# Shaping a minibinder against a *Gimesia aquarii* sensory transduction regulator

The target was a sensory transduction regulator from *Gimesia aquarii*, or possibly one domain of it: MNNNDINDWFDDHGLSSEVQSQFIPPSGHWQLNIGQFPVRIQTQESANRMRIVAYITGAEGISIAEYQLMMEANSHSALDARYAIDNGYIVSLFLHPFKELDLVQFMLGFYQVISCAETYGRDYTGGTLFYGASQETGNASAMEQGADSFLESLTSKIRNIRNN

The starting design was a minibinder of 66 residues: QKFREFFRQMQSYYQELQKLKKEVEEEGDDDDEDEKELLQEIIEDGYKELKKMLDEFFDKMIKENQ

A model of the two together, with the target as the first chain:
Amino acid sequence: MNNNDINDWFDDHGLSSEVQSQFIPPSGHWQLNIGQFPVRIQTQESANRMRIVAYITGAEGISIAEYQLMMEANSHSALDARYAIDNGYIVSLFLHPFKELDLVQFMLGFYQVISCAETYGRDYTGGTLFYGASQETGNASAMEQGADSFLESLTSKIRNIRNN
Amino acid sequence: QKFREFFRQMQSYYQELQKLKKEVEEEGDDDDEDEKELLQEIIEDGYKELKKMLDEFFDKMIKENQ
């Protein structure tokens, strides 16, 4: 991806007037609010870097137990995002090499950052429930059914091609 | 909550597409070229569908947080 791809993404969602943006090539900066969270996207094309950051709360008075929960989630359920401290704030962030980033991974990273922010102070994206956890594979919610059906279709198509 | 479950599945689907893409790219020209082209088409269609689901979810989320 490049800076124009991020602009196009916001345009495609009708958000160009709501997003505060600055461009000093090769740098890019976008800011918007998602619910109560300020979210920033920051890029440096010449350094092949980008990040997505959600600002959660001030870092003053955060207990060791709270930091431990965030550190544990960083190893498991936070996936490609992570909790961190940035300039006196508890944040969640996603970091990726910019050229190698595709739009799907960018959107997944964006949502993982928001998931960290929304679950702060509660279950921290599920804590340690991703790797080595017992997964109940019951039927997905209505919101998840489309993805499961498509994954099954994908597997069937691959099997049919490879068996012929 | 609902976000988390949806994105876990989208992430799994993305990882499966990436895994298949690597497998197809690592297969030599000695493999069936017609099979390779069909698999590449399936991969491309999969990325398009995944993007569509993520776009639809983003639009819904923005509308609900007005």

The binder's two helices lay across a largely hydrophobic site. At its centre was a target helix bearing Val104, Met107, Leu108 and Tyr111, adjoined by a patch around Trp9 and His13. The target's C-terminal helix offered a further surface, from Phe150 to Arg162, and a target loop around Asp123 met the beginning of binder helix 1.

All structures and binding effects described here were inferred by computation rather than observed. Each mutant was made from the incumbent, the best design at that point, and its substitutions were carried forward only if predicted binding improved.

## Along binder helix 2

Alanine in place of Ile42 left predicted binding roughly level with that of the incumbent. The isoleucine had rested against target Lys157 and Ile161, whereas alanine only grazed that helix. A new salt bridge from binder Glu27 to target Arg162 may have offset the lost packing.

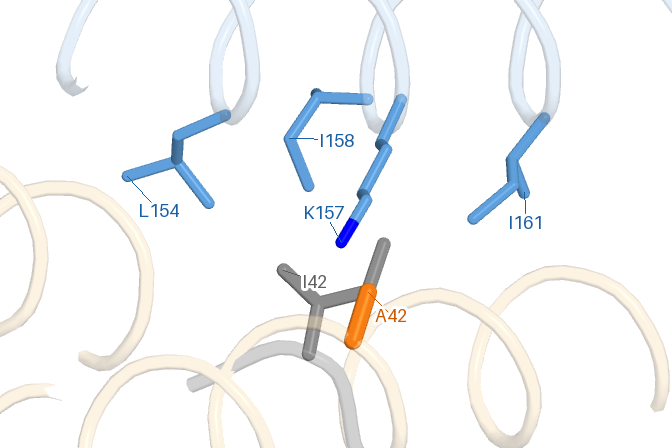
Alanine (orange) in place of Ile42 (gray), with target Leu154, Lys157, Ile158 and Ile161 in blue. Only one of the repeated predictions is pictured each time, with dashes for its possible hydrogen bonds; a bond that most other predictions lack is treated as absent in the text.

With aspartate in place of Glu35, the binder was predicted to hold the target about as firmly. The shorter acid still reached target Ile161 but no longer met Arg162, which paired with binder Glu27 instead.

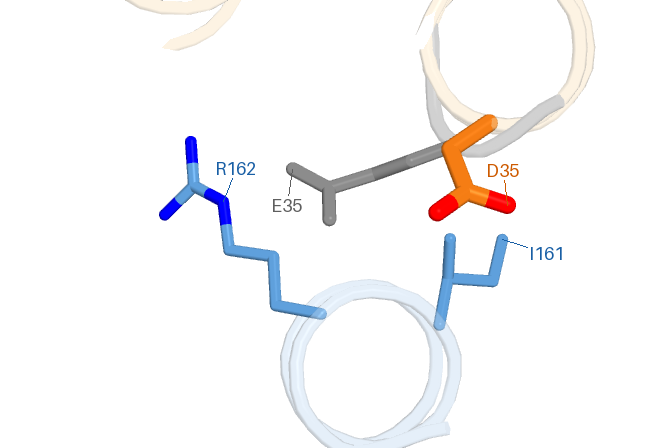
Aspartate in place of Glu35, beside target Ile161 and Arg162.

Once arginine was introduced in place of Ile42, the modelled binder became neither appreciably tighter nor weaker. Contact with target Lys157 was lost and contact with Ile161 remained. Arginine carries its charge on a hydrocarbon stem, which can partly stand in for an aliphatic side chain.

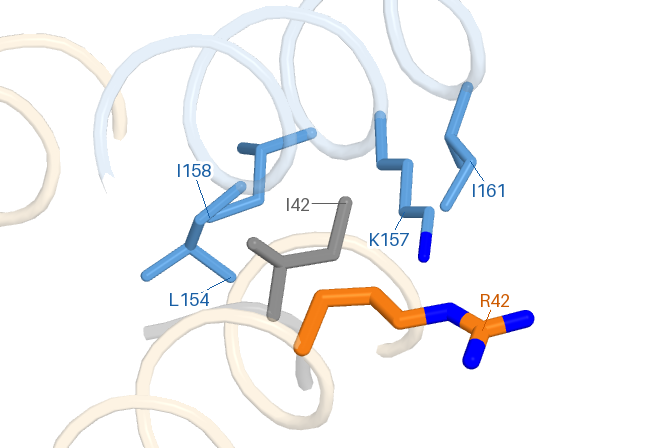
Arginine in place of Ile42, with target Leu154, Lys157, Ile158 and Ile161.

Phenylalanine in place of Leu54, leucine in place of Phe57 and glutamine in place of Phe58 together made for a worse predicted binder. Leu54 had covered the target's central helix, Phe57 had brushed its Tyr111, and Phe58 had nestled among target Trp9, His13, Leu15, Phe110 and Tyr111. The mutant could not be placed reliably on the target, so its contacts were unknown. Disrupted hydrophobic packing was a likely cause, although no single substitution could be blamed.

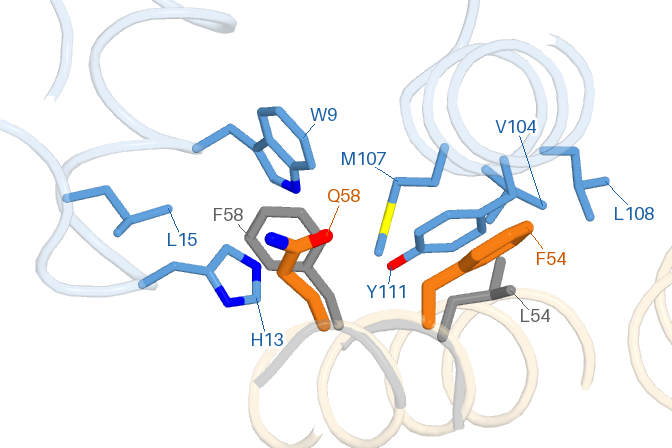
Glutamine in place of Phe58 and phenylalanine in place of Leu54, laid onto the earlier pose near target Trp9, His13, Met107 and Tyr111.

Computed affinity was roughly maintained with phenylalanine in place of Glu49. The glutamate had scarcely reached target Phe150, while the ring lay against both Phe150 and Ala147. However, binder Tyr13 and Leu17 lost contact with target Leu154, perhaps cancelling the benefit.

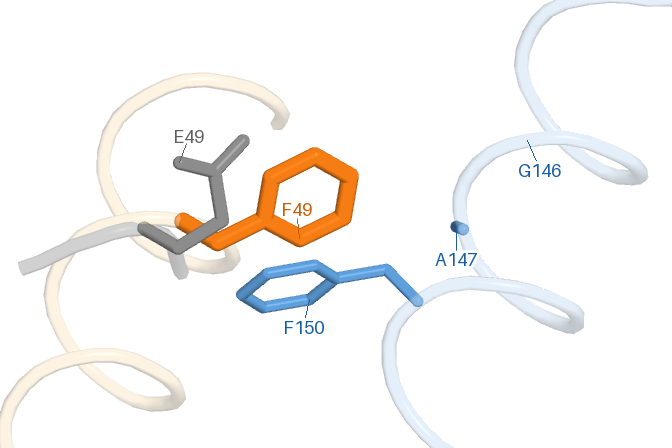
Phenylalanine in place of Glu49, near target Gly146, Ala147 and Phe150.

For the mutant with alanine in place of Glu35, the binding prediction was near parity with the incumbent. Alanine gave up the glutamate's contacts with target Ile161 and Arg162 and formed no lasting replacements, suggesting that they had contributed little.

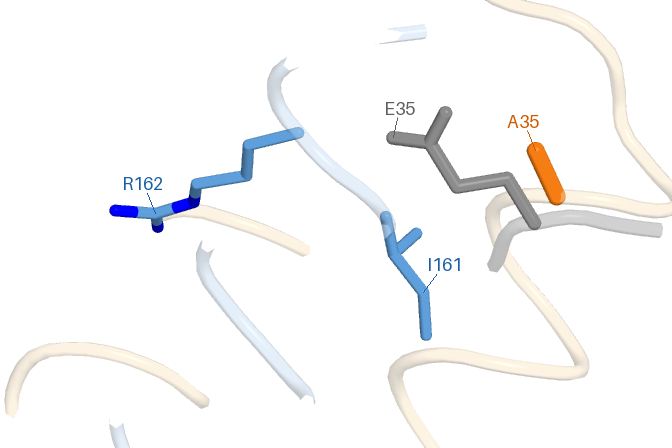
Alanine in place of Glu35, with target Ile161 and Arg162.

## Binder helix 1 and the connecting loop

With leucine in place of Phe7, the binder was predicted to hold the target more firmly, and this mutant became the incumbent. Leucine preserved the contact with target Tyr111 and added Gln112, while binder Phe3 settled against target Ile114. The branched side chain may have fitted the central helix better than a flat ring.

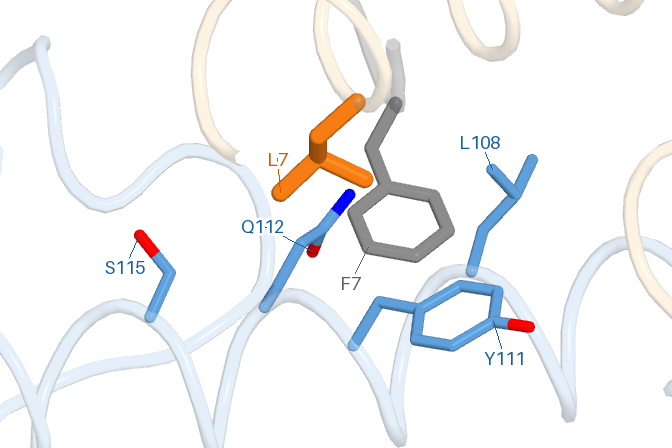
Leucine in place of Phe7, facing target Leu108, Tyr111, Gln112 and Ser115.

Once methionine stood in place of Leu20, predicted binding was essentially neither tighter nor weaker. Leucine had touched target Leu154, and the longer methionine also reached Ile158. That extra contact brought no clear advantage, so leucine stayed.

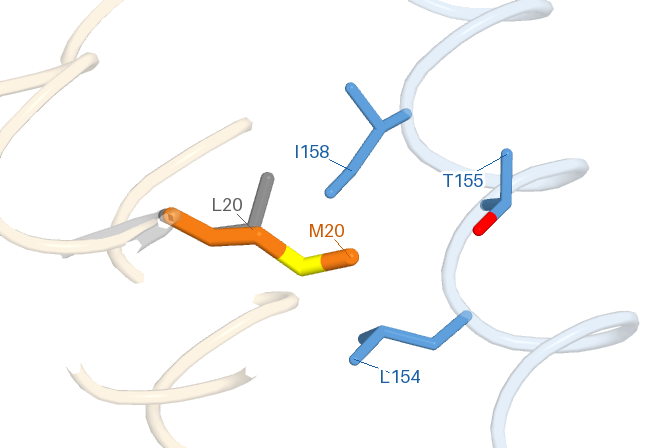
Methionine in place of Leu20, beside target Leu154, Thr155 and Ile158.

Arginine in place of Tyr13 made for a better predicted binder and was carried forward. Like tyrosine, arginine lay against target Phe150 and Leu151, but it also formed a salt bridge with Asp148. A hydrophobic surface bordered by an acid plausibly suited a long side chain with a positive tip.

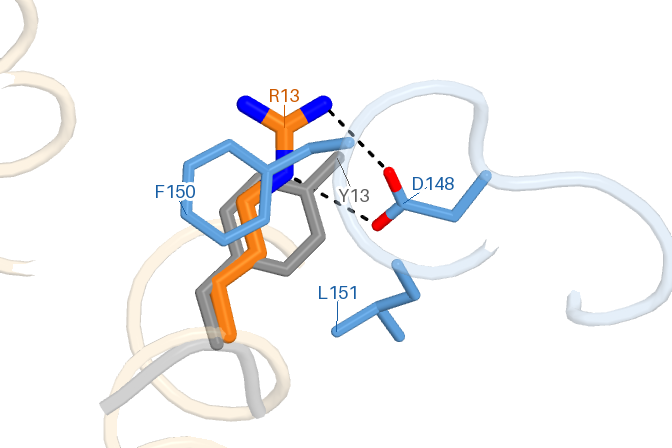
Arginine in place of Tyr13, with target Asp148, Phe150 and Leu151.

Computed affinity decreased with tyrosine in place of Asp31, and the mutant was set aside. Neither residue at this loop position made lasting contact with the target. Elsewhere, although some contacts formed, binder Arg13 lost its hold on target Asp148 and Leu151. The effect was presumably indirect, and local contacts did not explain it.

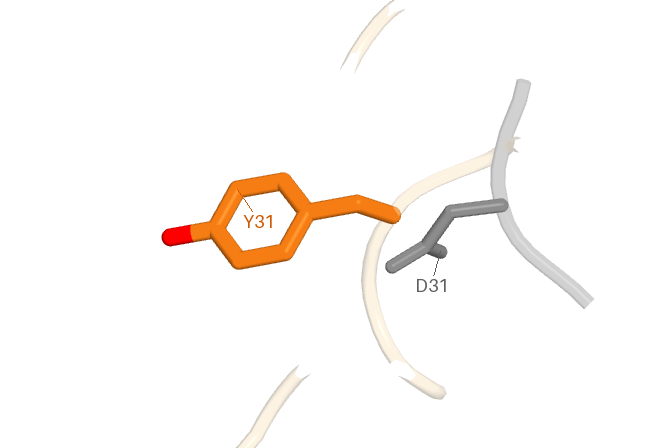
Tyrosine in place of Asp31, with no target residue near enough to be drawn.

## The two ends of the binder

For leucine in place of Asn65, the predicted result was a gain in binding over the incumbent, and the substitution was kept. Asparagine had rested on target Gly35, whereas leucine only skimmed Ile34, Gly35, Ile114 and Glu118. These light contacts hardly explained the gain. Leucine's greater helix propensity may have helped, as may new hydrogen bonds from binder Arg4 to target Thr119 and the Asp123 backbone.

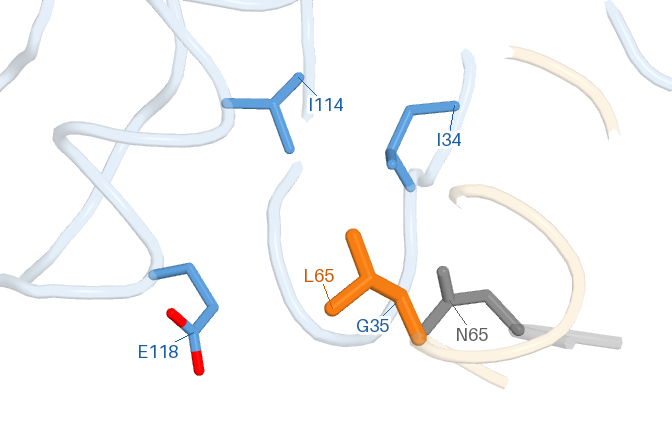
Leucine in place of Asn65, near target Ile34, Gly35, Ile114 and Glu118.

With serine in place of Gln1, asparagine in place of Phe3 and methionine in place of Leu39, the modelled binder held the target more firmly. Where Gln1 had merely brushed target Arg122, Ser1 made backbone hydrogen bonds with target Asp123 and Thr125. Asn3 lightly touched target Ser115, replacing a ring that by then had no stable contact. Met39 kept the leucine's packing against target Ile158 and Ile161 and extended it to Arg162. All three entered the incumbent, and their contributions could not be separated.

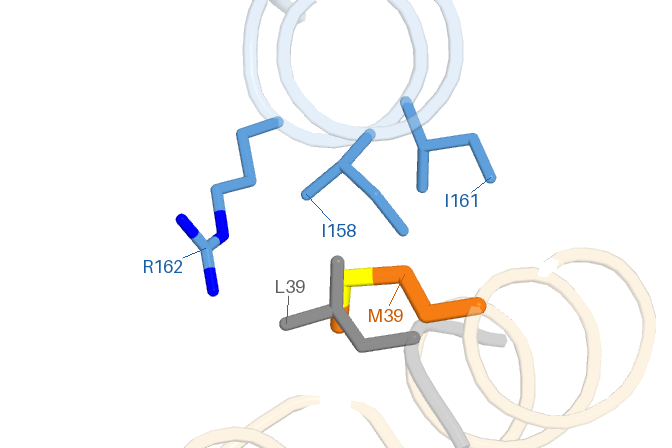
Methionine in place of Leu39, beside target Ile158, Ile161 and Arg162.

## The patch around target Trp9 and His13

Once tyrosine was introduced in place of Asp55, the binder was expected to be about as tight as before. Aspartate had hydrogen-bonded to target His13. Tyrosine spread over target Trp9, His13, Leu103 and Met107 and hydrogen-bonded to Asp12. The broader footprint may have been offset by packing lost at binder Lys51 and Met53, and aspartate was retained.

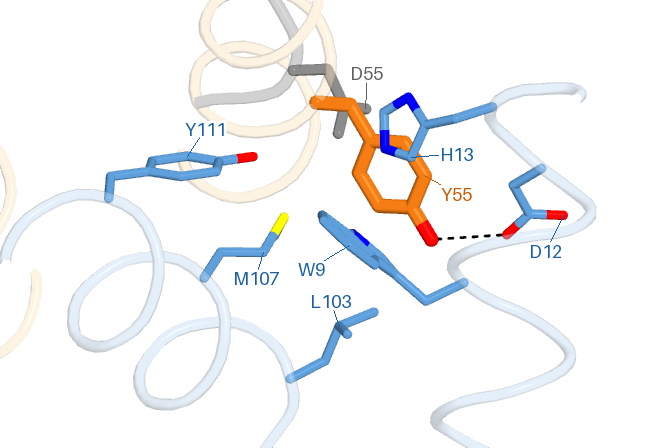
Tyrosine in place of Asp55, among target Trp9, Asp12, His13, Leu103 and Met107.

Proline in place of Phe58 made for a far worse predicted binder. The ring had engaged target Trp9, His13, Leu15 and Tyr111, of which proline reached only Tyr111. Proline also lacks the amide hydrogen that a helix needs, and nearby binder Leu54 lost its backbone hydrogen bond to that tyrosine. Both the vacated patch and a disturbed helix probably contributed.

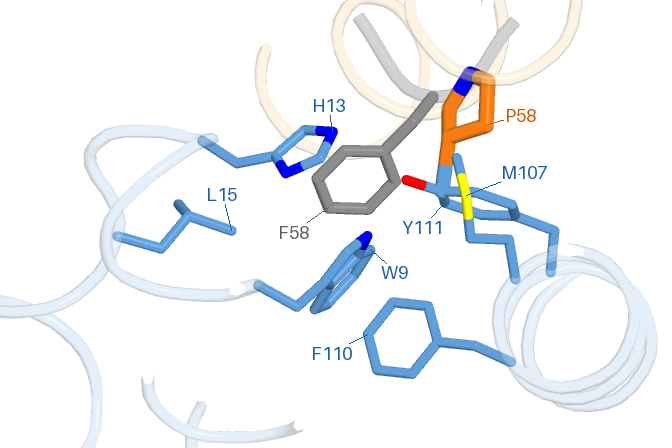
Proline in place of Phe58, with target Trp9, His13, Leu15 and Tyr111.

## The target loops facing helix 1

Predicted affinity was largely maintained with alanine in place of Arg8. Alanine still met target Leu79 and Gly127 but fell short of Thr128 and Leu129, so the arginine's longer reach appeared dispensable.

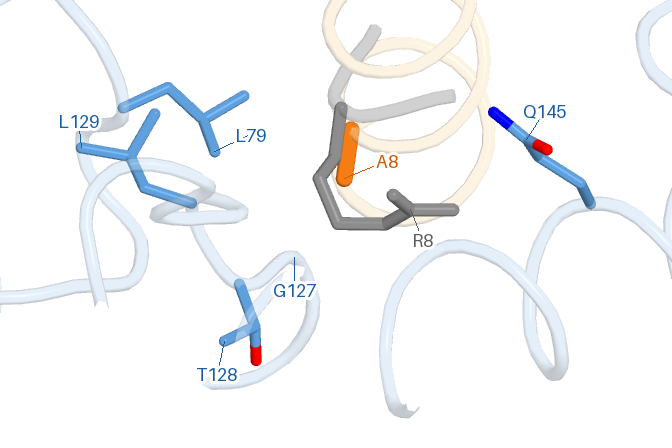
Alanine in place of Arg8, near target Leu79, Gly127, Thr128 and Leu129.

For asparagine in place of Arg4, computed binding was about on a par with the incumbent. Arginine had hydrogen-bonded to target Tyr83 and Thr119. Asparagine bonded instead to target Ser115 and the backbones of Ser77 and Thr125, apparently exchanging one polar network for another of similar worth.

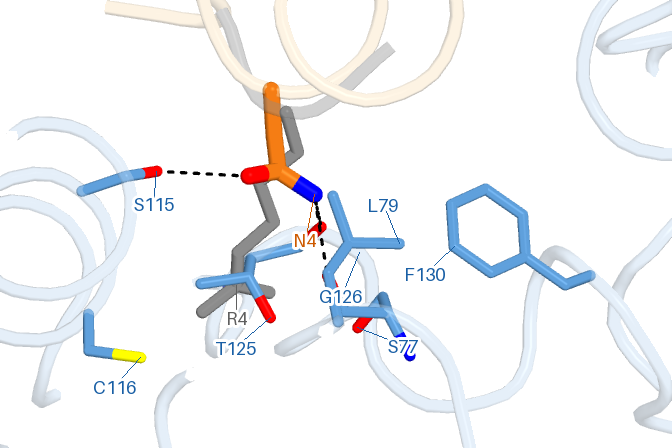
Asparagine in place of Arg4, with target Ser77, Ser115, Thr125 and Gly126.

## The target's C-terminal helix

With valine in place of Ile42, the binder was predicted to grip the target about as firmly. One carbon smaller, valine kept target Lys157 and Ile158 within reach but lost Ile161. This agreed with the earlier tolerance of alanine and arginine here.

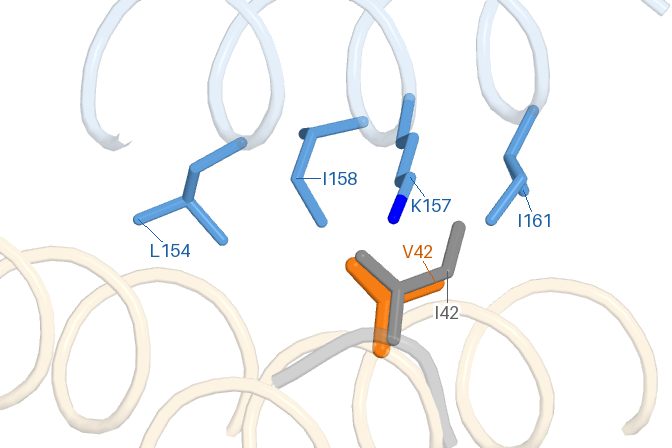
Valine in place of Ile42, facing target Leu154, Lys157, Ile158 and Ile161.

Once serine stood in place of Glu35, modelled binding became neither clearly tighter nor weaker. Packing against target Ile161 dwindled to a light touch, and target Arg162 switched its salt bridge from binder Glu27 to Asp31. The neighbouring acids seemed able to cover for one another.

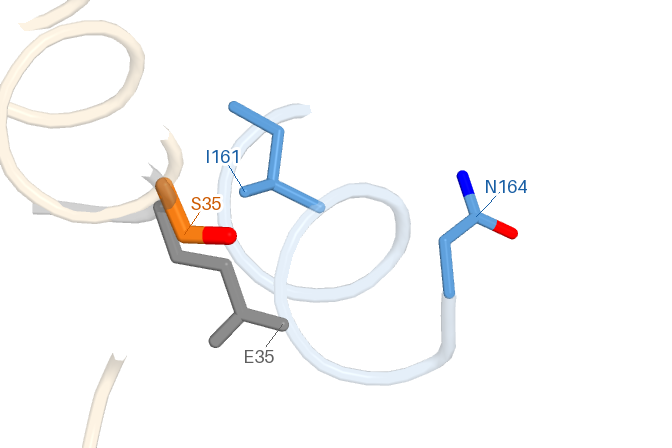
Serine in place of Glu35, near target Ile161 and Asn164.

Lysine in place of Gln9, alanine in place of Leu38 and glutamine in place of Met39 made for an essentially unchanged binder in the prediction. Position 9 lost a faint contact with target Asp148, while Ala38 settled against target Ile161, which leucine had only grazed. Gln39 preserved the methionine's contacts with target Ile158 and Ile161, though not Arg162. The surviving packing may explain the parity, and the incumbent stood.

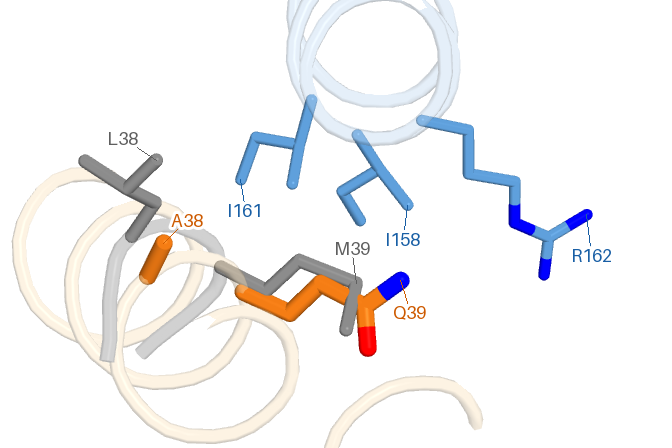
Glutamine in place of Met39 and alanine in place of Leu38, beside target Ile158, Ile161 and Arg162.

## The whole interface

The best design overall carried Ser1, Asn3, Leu7, Arg13, Met39 and Leu65, and was predicted to bind far better than the starting design, with a confidently modelled interface.

Its sequence was: SKNREFLRQMQSRYQELQKLKKEVEEEGDDDDEDEKELMQEIIEDGYKELKKMLDEFFDKMIKELQ

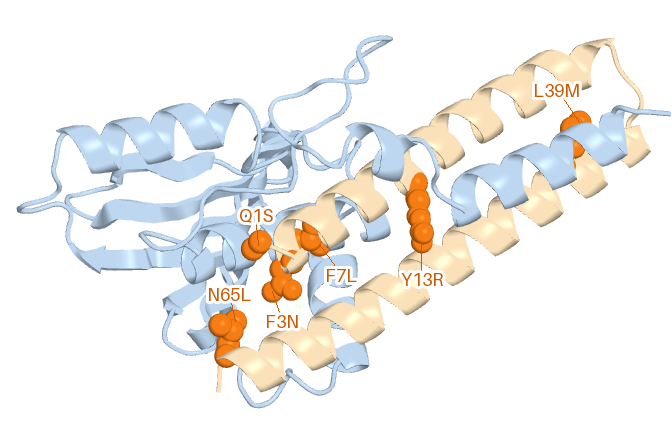
The final complex, with the target in pale blue, the binder in pale orange and the side chains that differ from the start as orange spheres.

The predictions favored a hydrophobic centre, with binder Leu7 and Leu54 against the target helix bearing Tyr111, and an aromatic ring at binder position 58 reaching target Trp9, His13 and Leu15. Binder Tyr14 and Met61 also covered the central helix but were never varied. At position 13, arginine was preferred to tyrosine, probably because it combined packing with a salt bridge to target Asp148.

Toward the edges, the predictions favored leucine at binder position 65 and, as a group, small polar residues at 1 and 3 with methionine at 39. Positions 35 and 42 accepted every side chain tried, and larger footprints at 20, 49 and 55 earned no clear gain. The changes to avoid, by the same predictions, were tyrosine at loop position 31, the combined replacement of Leu54, Phe57 and Phe58, and above all proline at position 58.